Student: The target is a bacterial SnoaL-like domain-containing protein, possibly just one domain of it. Its sequence is: MTDPILQAPALHQTLSEWWDAIIGLTLDSPQSAWDAMTAFLAEDCVLYFGGMDAPASKGIDAVIADLKKTLVYWKMLQRRVIVHGLDASATTVFATMNNHLEILGEPLDYPETEVVTFNEAGKIARYELYCDPSPIKAVFAAKHEASRSAGPSGLQPASPRTI

The starting minibinder, 71 residues long, is: SNSMLLSIVKENLGYAKVIFKRMDKDKLEIFLELLEDDAYEYEEGGLEDEEDYKVIVEVIKAHEEYIKKLN

Computed backbone of the complex, before any changes:
Amino acid sequence: MTDPILQAPALHQTLSEWWDAIIGLTLDSPQSAWDAMTAFLAEDCVLYFGGMDAPASKGIDAVIADLKKTLVYWKMLQRRVIVHGLDASATTVFATMNNHLEILGEPLDYPETEVVTFNEAGKIARYELYCDPSPIKAVFAAKHEASRSAGPSGLQPASPRTI
Amino acid sequence: SNSMLLSIVKENLGYAKVIFKRMDKDKLEIFLELLEDDAYEYEEGGLEDEEDYKVIVEVIKAHEEYIKKLN
Repeated sequence: MTDPILQAPALHQTLSEWWDAIIGLTLDSPQSAWDAMTAFLAEDCVLYFGGMDAPASKGIDAVIADLKKTLVYWKMLQRRVIVHGLDASATTVFATMNNHLEILGEPLDYPETEVVTFNEAGKIARYELYCDPSPIKAVFAAKHEASRSAGPSGLQPASPRTI
Repeated sequence: SNSMLLSIVKENLGYAKVIFKRMDKDKLEIFLELLEDDAYEYEEGGLEDEEDYKVIVEVIKAHEEYIKKLN
């Protein structure tokens, strides 16, 4: 058995590298960029990337499809870890974060916690996101209300154009 | 599968039918292919009466018409 204290820095480093790969992605990224991101994942991975109340993405193809849908409205500008740790089994790590997001072009400081389980090959087998979706939904609701107030066109130039 | 995006779209459908027109054309086309794949899964399951399916189709139709006008 590997000592949990000695293994934890490597797992957190792997998680950080995975996030670096995600941050570099856009909807139209080349396949090589998607391959670099999915190389961190187990073939049978289960990701609750949209939070625990949303259905999981199961397997590589589902992760790609669901992340692409997320990138339509969401961008991680900076992952900002506050506290991180390791569970007693040394296969599950957690990080509390206050991430700097962009939602429909609006900056948002967004608290969330991730719990990540690695398999024996060092791949991400399970990803759990714990967060309150209300601030993200509030951005959409505010933009919806503003579009109704803008008159017949329904859109304002002040709205972000980088979705 | 049901996602955060679908939840947001259902709560804000009028806005969802216009907001994605701000995307670059190539990115919007990729997005519509993903939605068409979702819609096809409902159709294969005989689930065309589901609210989620109808919402997806409305968003697809609104943005396909927009793309045609750009070409």

Where does it sit on the target?

Tutor: Across two helical stretches, one carrying target K69, V72 and Y73, the other P133, K137, F140 and H144, and against a loop with L27 and D28. Every structure and binding outcome here comes from computation, not measurement.

Student: Is L5->Q/F20->Y predicted to improve on the starting design, our baseline?

Tutor: No, it's a large step backward. In the baseline, binder L5 rests on target K69 and Y73, and binder F20 on target V72. The new design has no reliable placement. Both mutations add polarity to hydrophobic contacts, a likely cause, though either could be responsible.

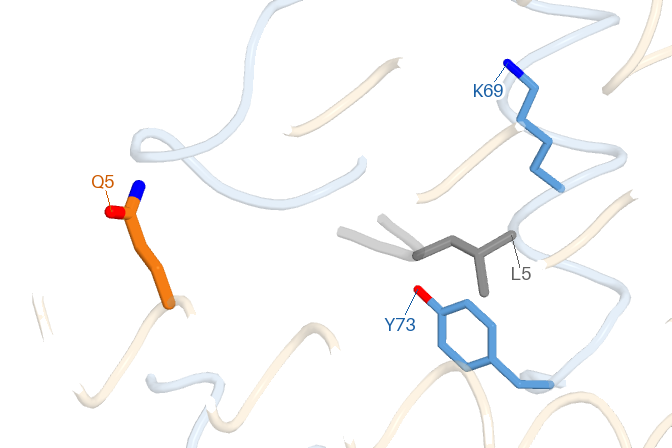
L5->Q overlaid on the earlier pose, with the old side chain gray, the new one orange, and target K69 and Y73 blue. Only one of the repeated predictions is pictured each time, with dashes for its possible hydrogen bonds; the text counts only contacts that most of the models share.

Student: Is E11->L/F20->K neutral for predicted binding?

Tutor: No, it's highly detrimental, and no convincing pose emerges. Leucine cannot keep binder E11's salt bridge to target K137, and lysine puts a charge where binder F20 meets target V72. Either might explain it.

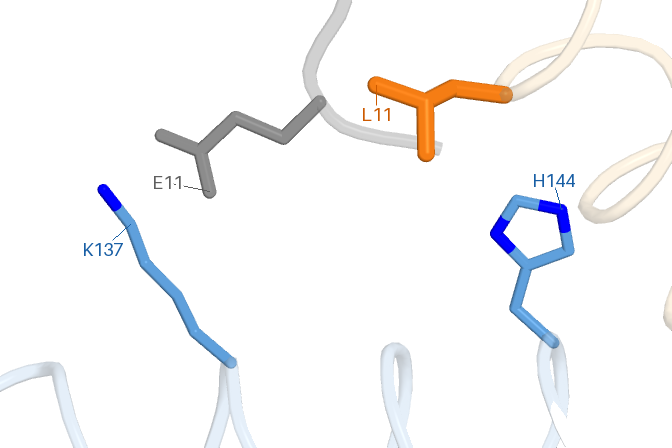
E11->L overlaid on the earlier pose, beside target K137 and H144.

Student: Evaluate N2->R: better, worse or equivalent?

Tutor: A better predicted binder, and the new baseline. Neither side chain touches the target steadily, so direct contacts don't explain it. The pose shifts: binder I8 gains target K137, binder Y15 trades target K143 and S147 for F140 and A141, and binder N12 leaves target F140.

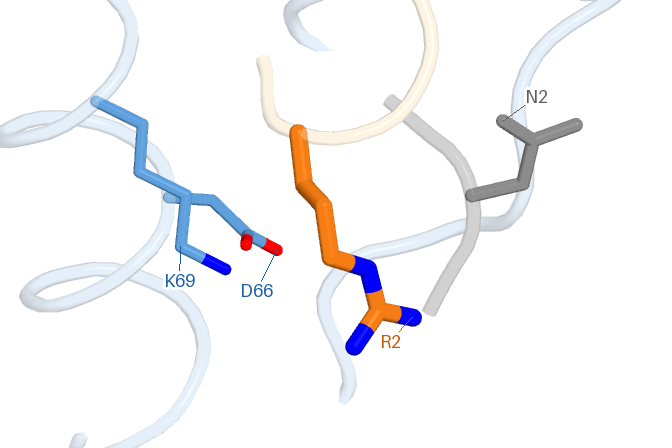
N2->R near target D66 and K69, with the old binder overlaid on the new pose.

Student: Is I8->T expected to be an improvement?

Tutor: No, a major setback. Binder I8 lies against target Y73, K137 and F140, spanning both helical stretches. With threonine the binder can't be placed confidently, probably because a smaller, polar side chain fills that space poorly.

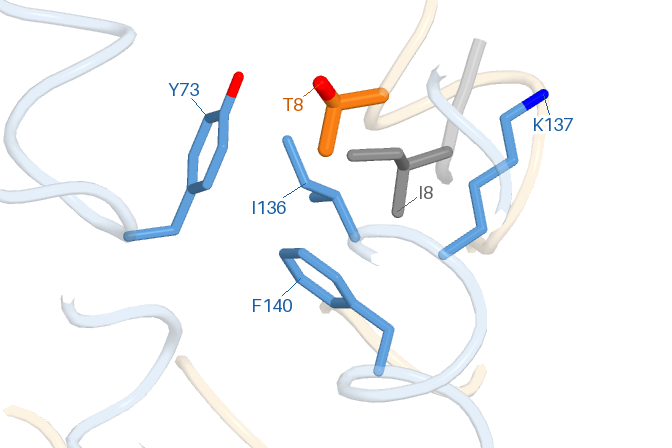
I8->T overlaid on the earlier pose, among target Y73, I136, K137 and F140.

Student: Is M4->F/K27->Q a neutral change?

Tutor: No, it's predicted to be beneficial, and both mutations join the baseline. Binder M4 touches target G50 and P133, whereas F4 nestles among M52, Y73, P133, I136 and K137. Binder Q27 keeps the contact with target L27 but gives up lysine's salt bridge to D28. An aromatic ring filling a largely hydrophobic pocket is a plausible reason, but the two effects aren't separated.

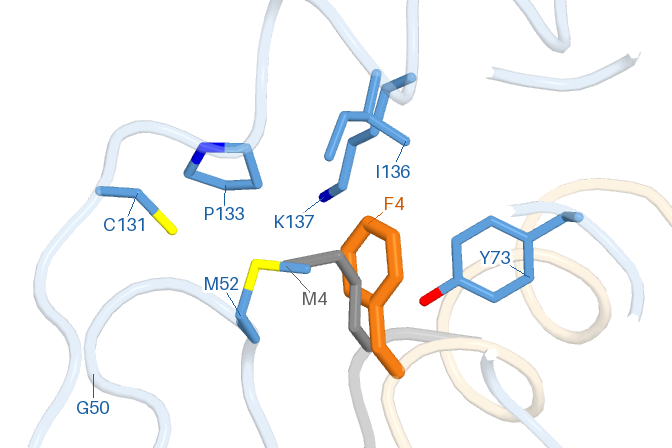
M4->F among target G50, M52, Y73, P133, I136 and K137.

Student: How does V18->I/D26->R rate: better, worse or equivalent?

Tutor: Equivalent in the prediction, so the baseline stays. Binder I18 meets target L104, K143 and H144, just as valine does. Binder R26 forms a salt bridge with target D28, where aspartate has no steady contact, while binder S7 loses target D53.

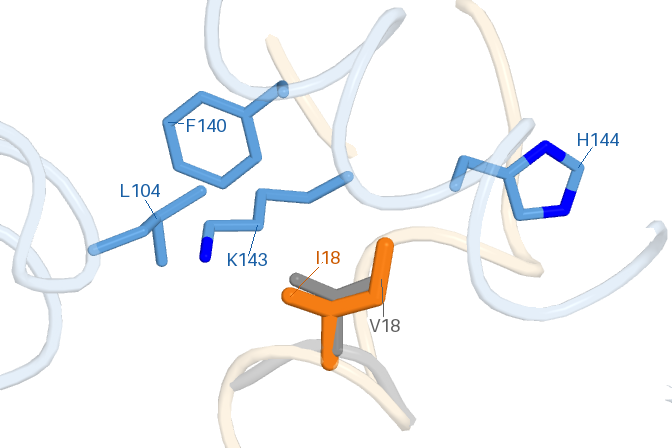
V18->I beside target L104, F140, K143 and H144.

Student: Does S7->N/D52->E improve predicted binding?

Tutor: No, it's a step backward. Binder S7 sits against target D53, but asparagine only grazes D53 and A54. Binder position 52 has no lasting contact either way. The pose moves, and binder F4 loses target M52, I136 and K137, which may outweigh binder L5 reaching target F140 and binder F31 reaching target K69.

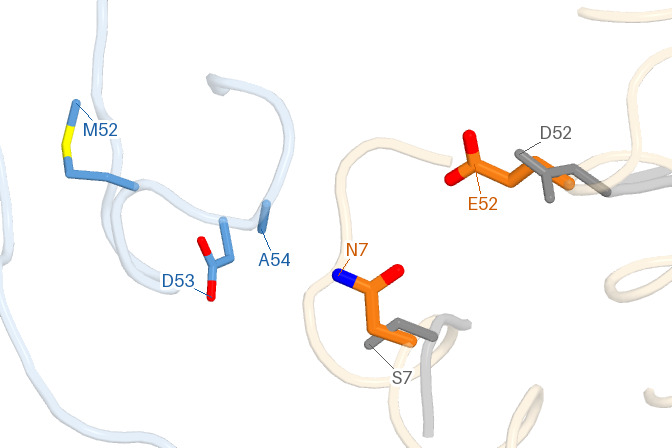
S7->N/D52->E, shown with target M52, D53 and A54.

Student: Is R2->K/R22->K neutral as far as binding goes?

Tutor: No, it's modelled as detrimental. Binder K2 settles on target P55, which arginine only brushes. Binder K22 still touches target L104 but lacks arginine's hydrogen bond to its backbone. Elsewhere, binder K21 gains a hydrogen bond to target S147, and binder S7 loses target D53. Charge is conserved, so arginine's shape or hydrogen bonding may matter at one or both positions.

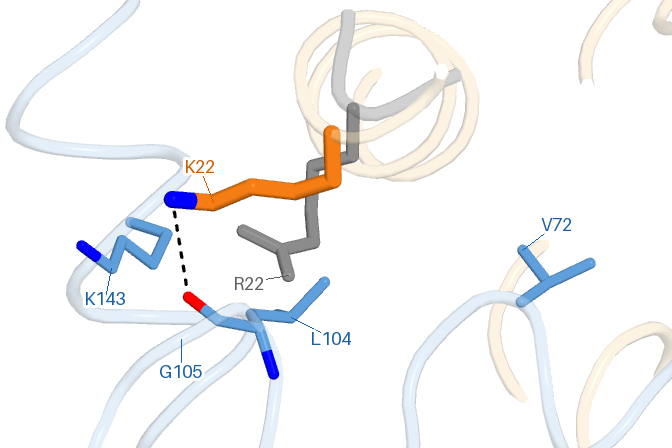
R22->K beside target V72, L104, G105 and K143.

Student: Evaluate K21->A against the baseline.

Tutor: A worse predicted binder. Binder K21 only skims target S147, and alanine has no steady partner, so the cause may be indirect. The binder shifts, its F31 gaining target K69 while its F4 and S7 lose target M52 and D53, respectively.

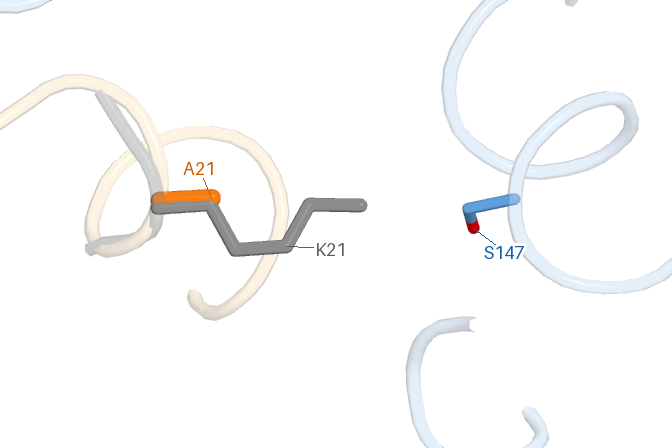
K21->A near target S147.

Student: Is L5->E/L34->M predicted to be an improvement?

Tutor: No, it falls far behind, with no dependable pose. In the baseline, binder L5 contacts target V72 and Y73, and binder L34 contacts target A65 and K68. Like glutamine earlier, glutamate may be too polar for position 5, though neither appears alone.

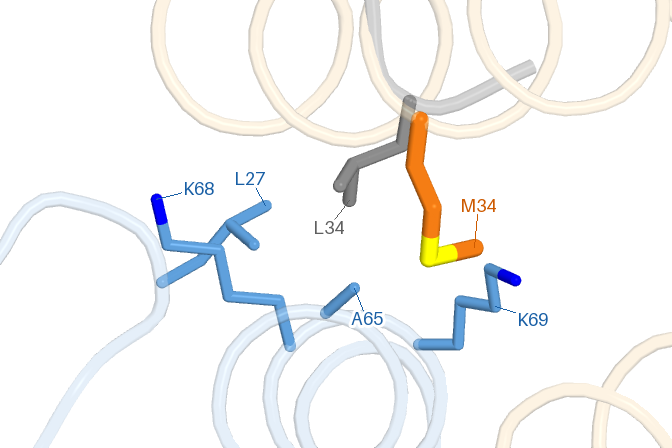
L34->M overlaid on the earlier pose, with target L27, A65, K68 and K69.

Student: Is E33->Q neutral?

Tutor: Yes, it's predicted to be neutral, and isn't kept. Neither side chain at binder position 33 holds a target contact, which probably explains why removing the charge matters little.

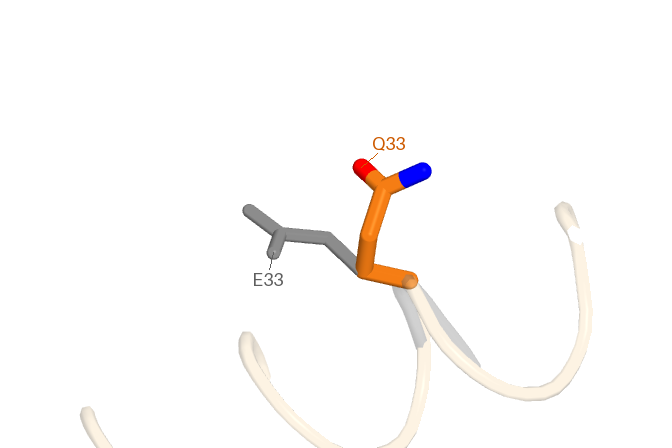
E33->Q, with no target residue close enough to draw.

Student: Is D26->R alone better, worse or equivalent?

Tutor: Equivalent in computed binding, so the baseline stands. Unlike aspartate, binder R26 reaches target D28, this time without a salt bridge. Neither design containing it comes out ahead, so an added contact needn't bring a gain.

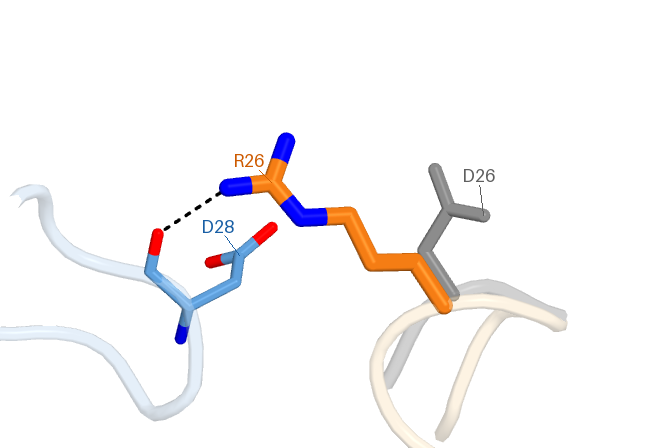
D26->R beside target D28.

Student: Would F4->H improve on the baseline?

Tutor: No, the prediction is far worse. Binder F4 fits among target M52, Y73, P133, I136 and K137, while histidine leaves the pose uncertain. Its ring is smaller and more polar, suggesting that this pocket needs hydrophobic bulk, which the original methionine also offers.

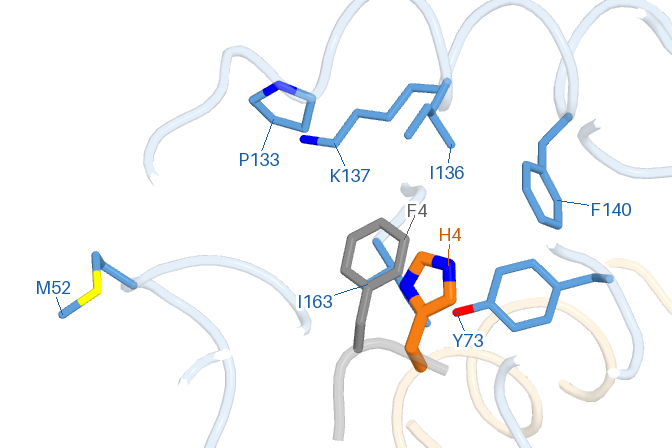
F4->H among target M52, Y73, P133, I136, K137 and F140.

Student: Does F31->I leave predicted binding unchanged?

Tutor: No, it's severely detrimental. Binder F31 leans on target V72, and with isoleucine no trustworthy pose appears. Both are hydrophobic, so the ring's reach and flat shape probably count.

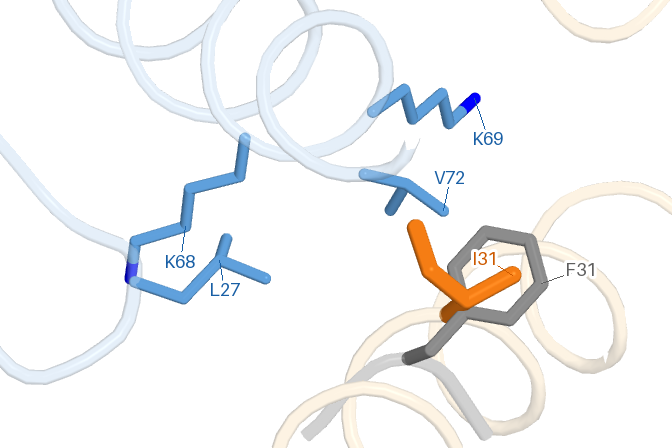
F31->I near target L27, K68, K69 and V72.

Student: Evaluate K21->E/L34->F: better, worse or equivalent?

Tutor: A far worse predicted binder. Binder E21 turns a glancing contact with target S147 into a hydrogen bond. Binder F34 keeps target K68 but swaps A65 for L27, which binder Q27 no longer touches. Binder S3 also gains target K69, and binder D24 escapes the like charge of target D28. The ring may be too bulky, but these contacts don't clearly explain so large a drop.

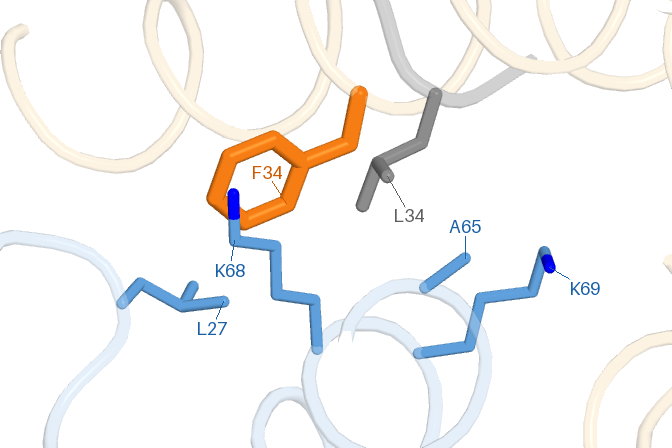
L34->F beside target L27, A65, K68 and K69.

Student: Is F31->Y expected to beat the baseline?

Tutor: No, it's a step backward, though smaller than with isoleucine. Binder Y31 retains target V72 and adds K69, and binder R22 gains a hydrogen bond to the backbone of target V72. Those gains don't explain the decline. Perhaps the ring preserves the fit while its hydroxyl is costly to bury.

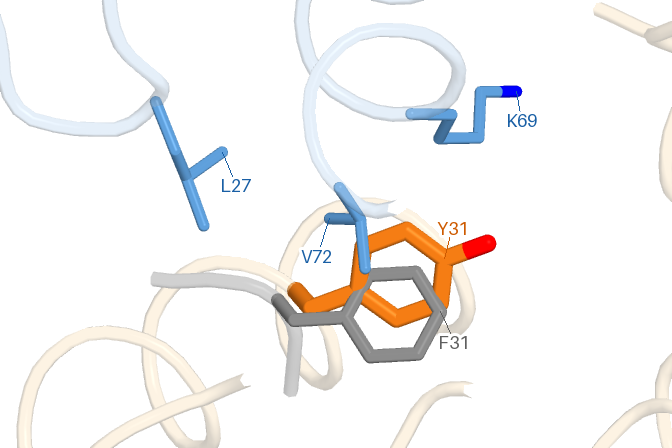
F31->Y beside target L27, K69 and V72.

Student: Is F4->D/L5->M a neutral change?

Tutor: No, it's predicted to be very harmful, with no credible placement. Aspartate puts a charge into the hydrophobic pocket that binder F4 fills, consistent with the histidine result. Methionine may also disturb binder L5's fit against target V72 and Y73.

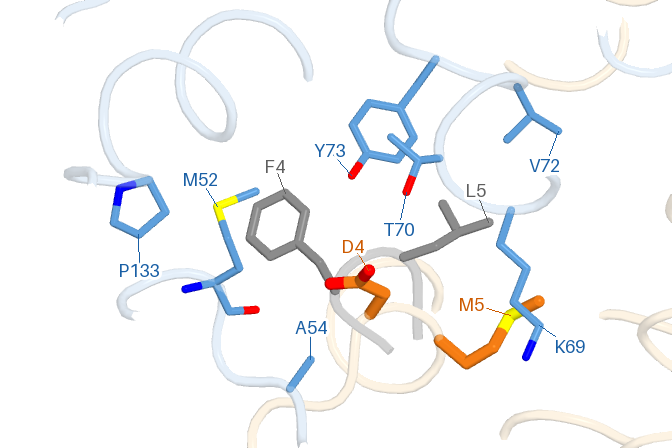
F4->D/L5->M overlaid on the earlier pose, with target M52, K69, V72, Y73 and P133.

Student: Where does I30->F fall: better, worse or equivalent?

Tutor: Far worse in the prediction. Binder I30 rests on target L27 and D28, whereas phenylalanine meets K68 and the pose changes. Binder F4 trades target M52 and K137 for G50, and binder L5 loses target Y73, although binder V18 and I19 gain target F140 and Y73, respectively. The ring seems too large to sit against the loop.

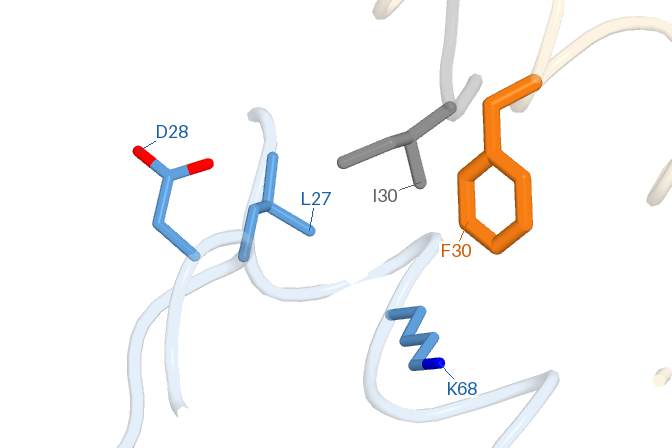
I30->F near target L27, D28 and K68.

Student: Is S1->D predicted to be an improvement?

Tutor: No, a large step backward. Binder S1 has no steady contact, and aspartate just brushes target P55 and D66, while binder F4 and S7 lose target M52 and D53. Repulsion from target D66 is possible, but such light contact leaves the cause uncertain.

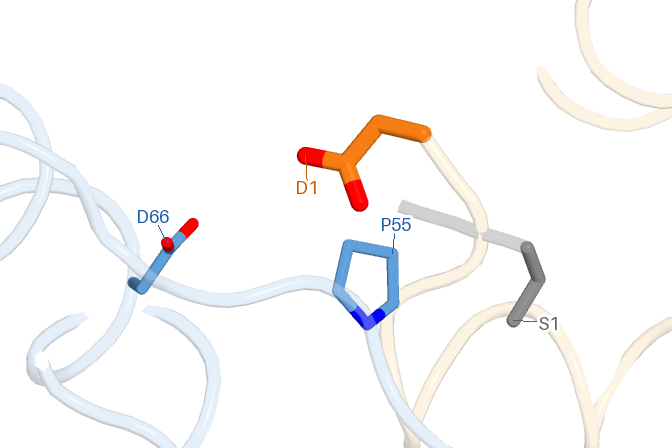
S1->D near target P55 and D66, with the old binder overlaid on the new pose.

Student: Which design is best overall?

Tutor: The one carrying N2->R/M4->F/K27->Q, which has a confidently modelled interface and is predicted to bind far better than the start. Its sequence is: SRSFLLSIVKENLGYAKVIFKRMDKDQLEIFLELLEDDAYEYEEGGLEDEEDYKVIVEVIKAHEEYIKKLN

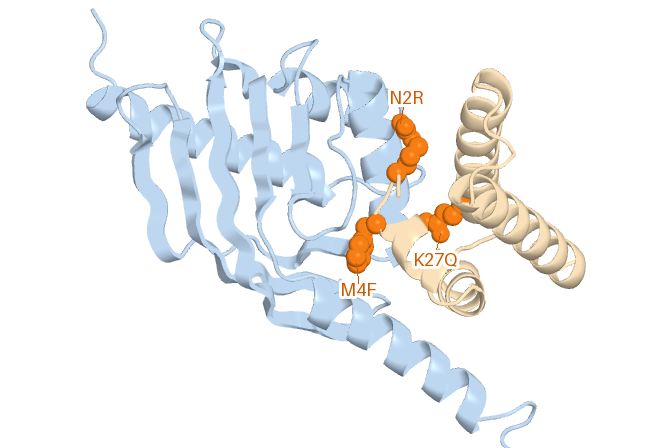
The whole final complex, with the target pale blue, the binder pale orange, and the side chains from N2->R/M4->F/K27->Q as orange spheres.

Student: What does this target want from a binder?

Tutor: The predictions favor a closely fitted hydrophobic core. Binder F4 fills the pocket around target M52, Y73 and P133, and binder I8 lies on target K137 and F140. Binder L5, I19, M23 and F31 gather around target V72, with phenylalanine preferred over isoleucine or tyrosine at 31. Binder Y15 and V18 cover the area around target H144. Medium aliphatic side chains seem to suit binder positions 30 and 34, though 34 never changes alone.

Around that core, the favored binder has salt bridges from its E11 and D38 to target K137 and K69, and a hydrogen bond from its R22 to the backbone of target L104, none tested in isolation. Arginine is favored over asparagine at binder position 2 without an evident partner, while positions 26 and 33 tolerate the charge changes tried.

The predictions argue against polar or charged replacements in the core, a bulky ring at binder position 30, aspartate at position 1 and alanine at 21. Several weaker designs pull binder F4 off target M52 through mutations elsewhere, so the predictions appear to favor changes that leave that ring seated in its pocket.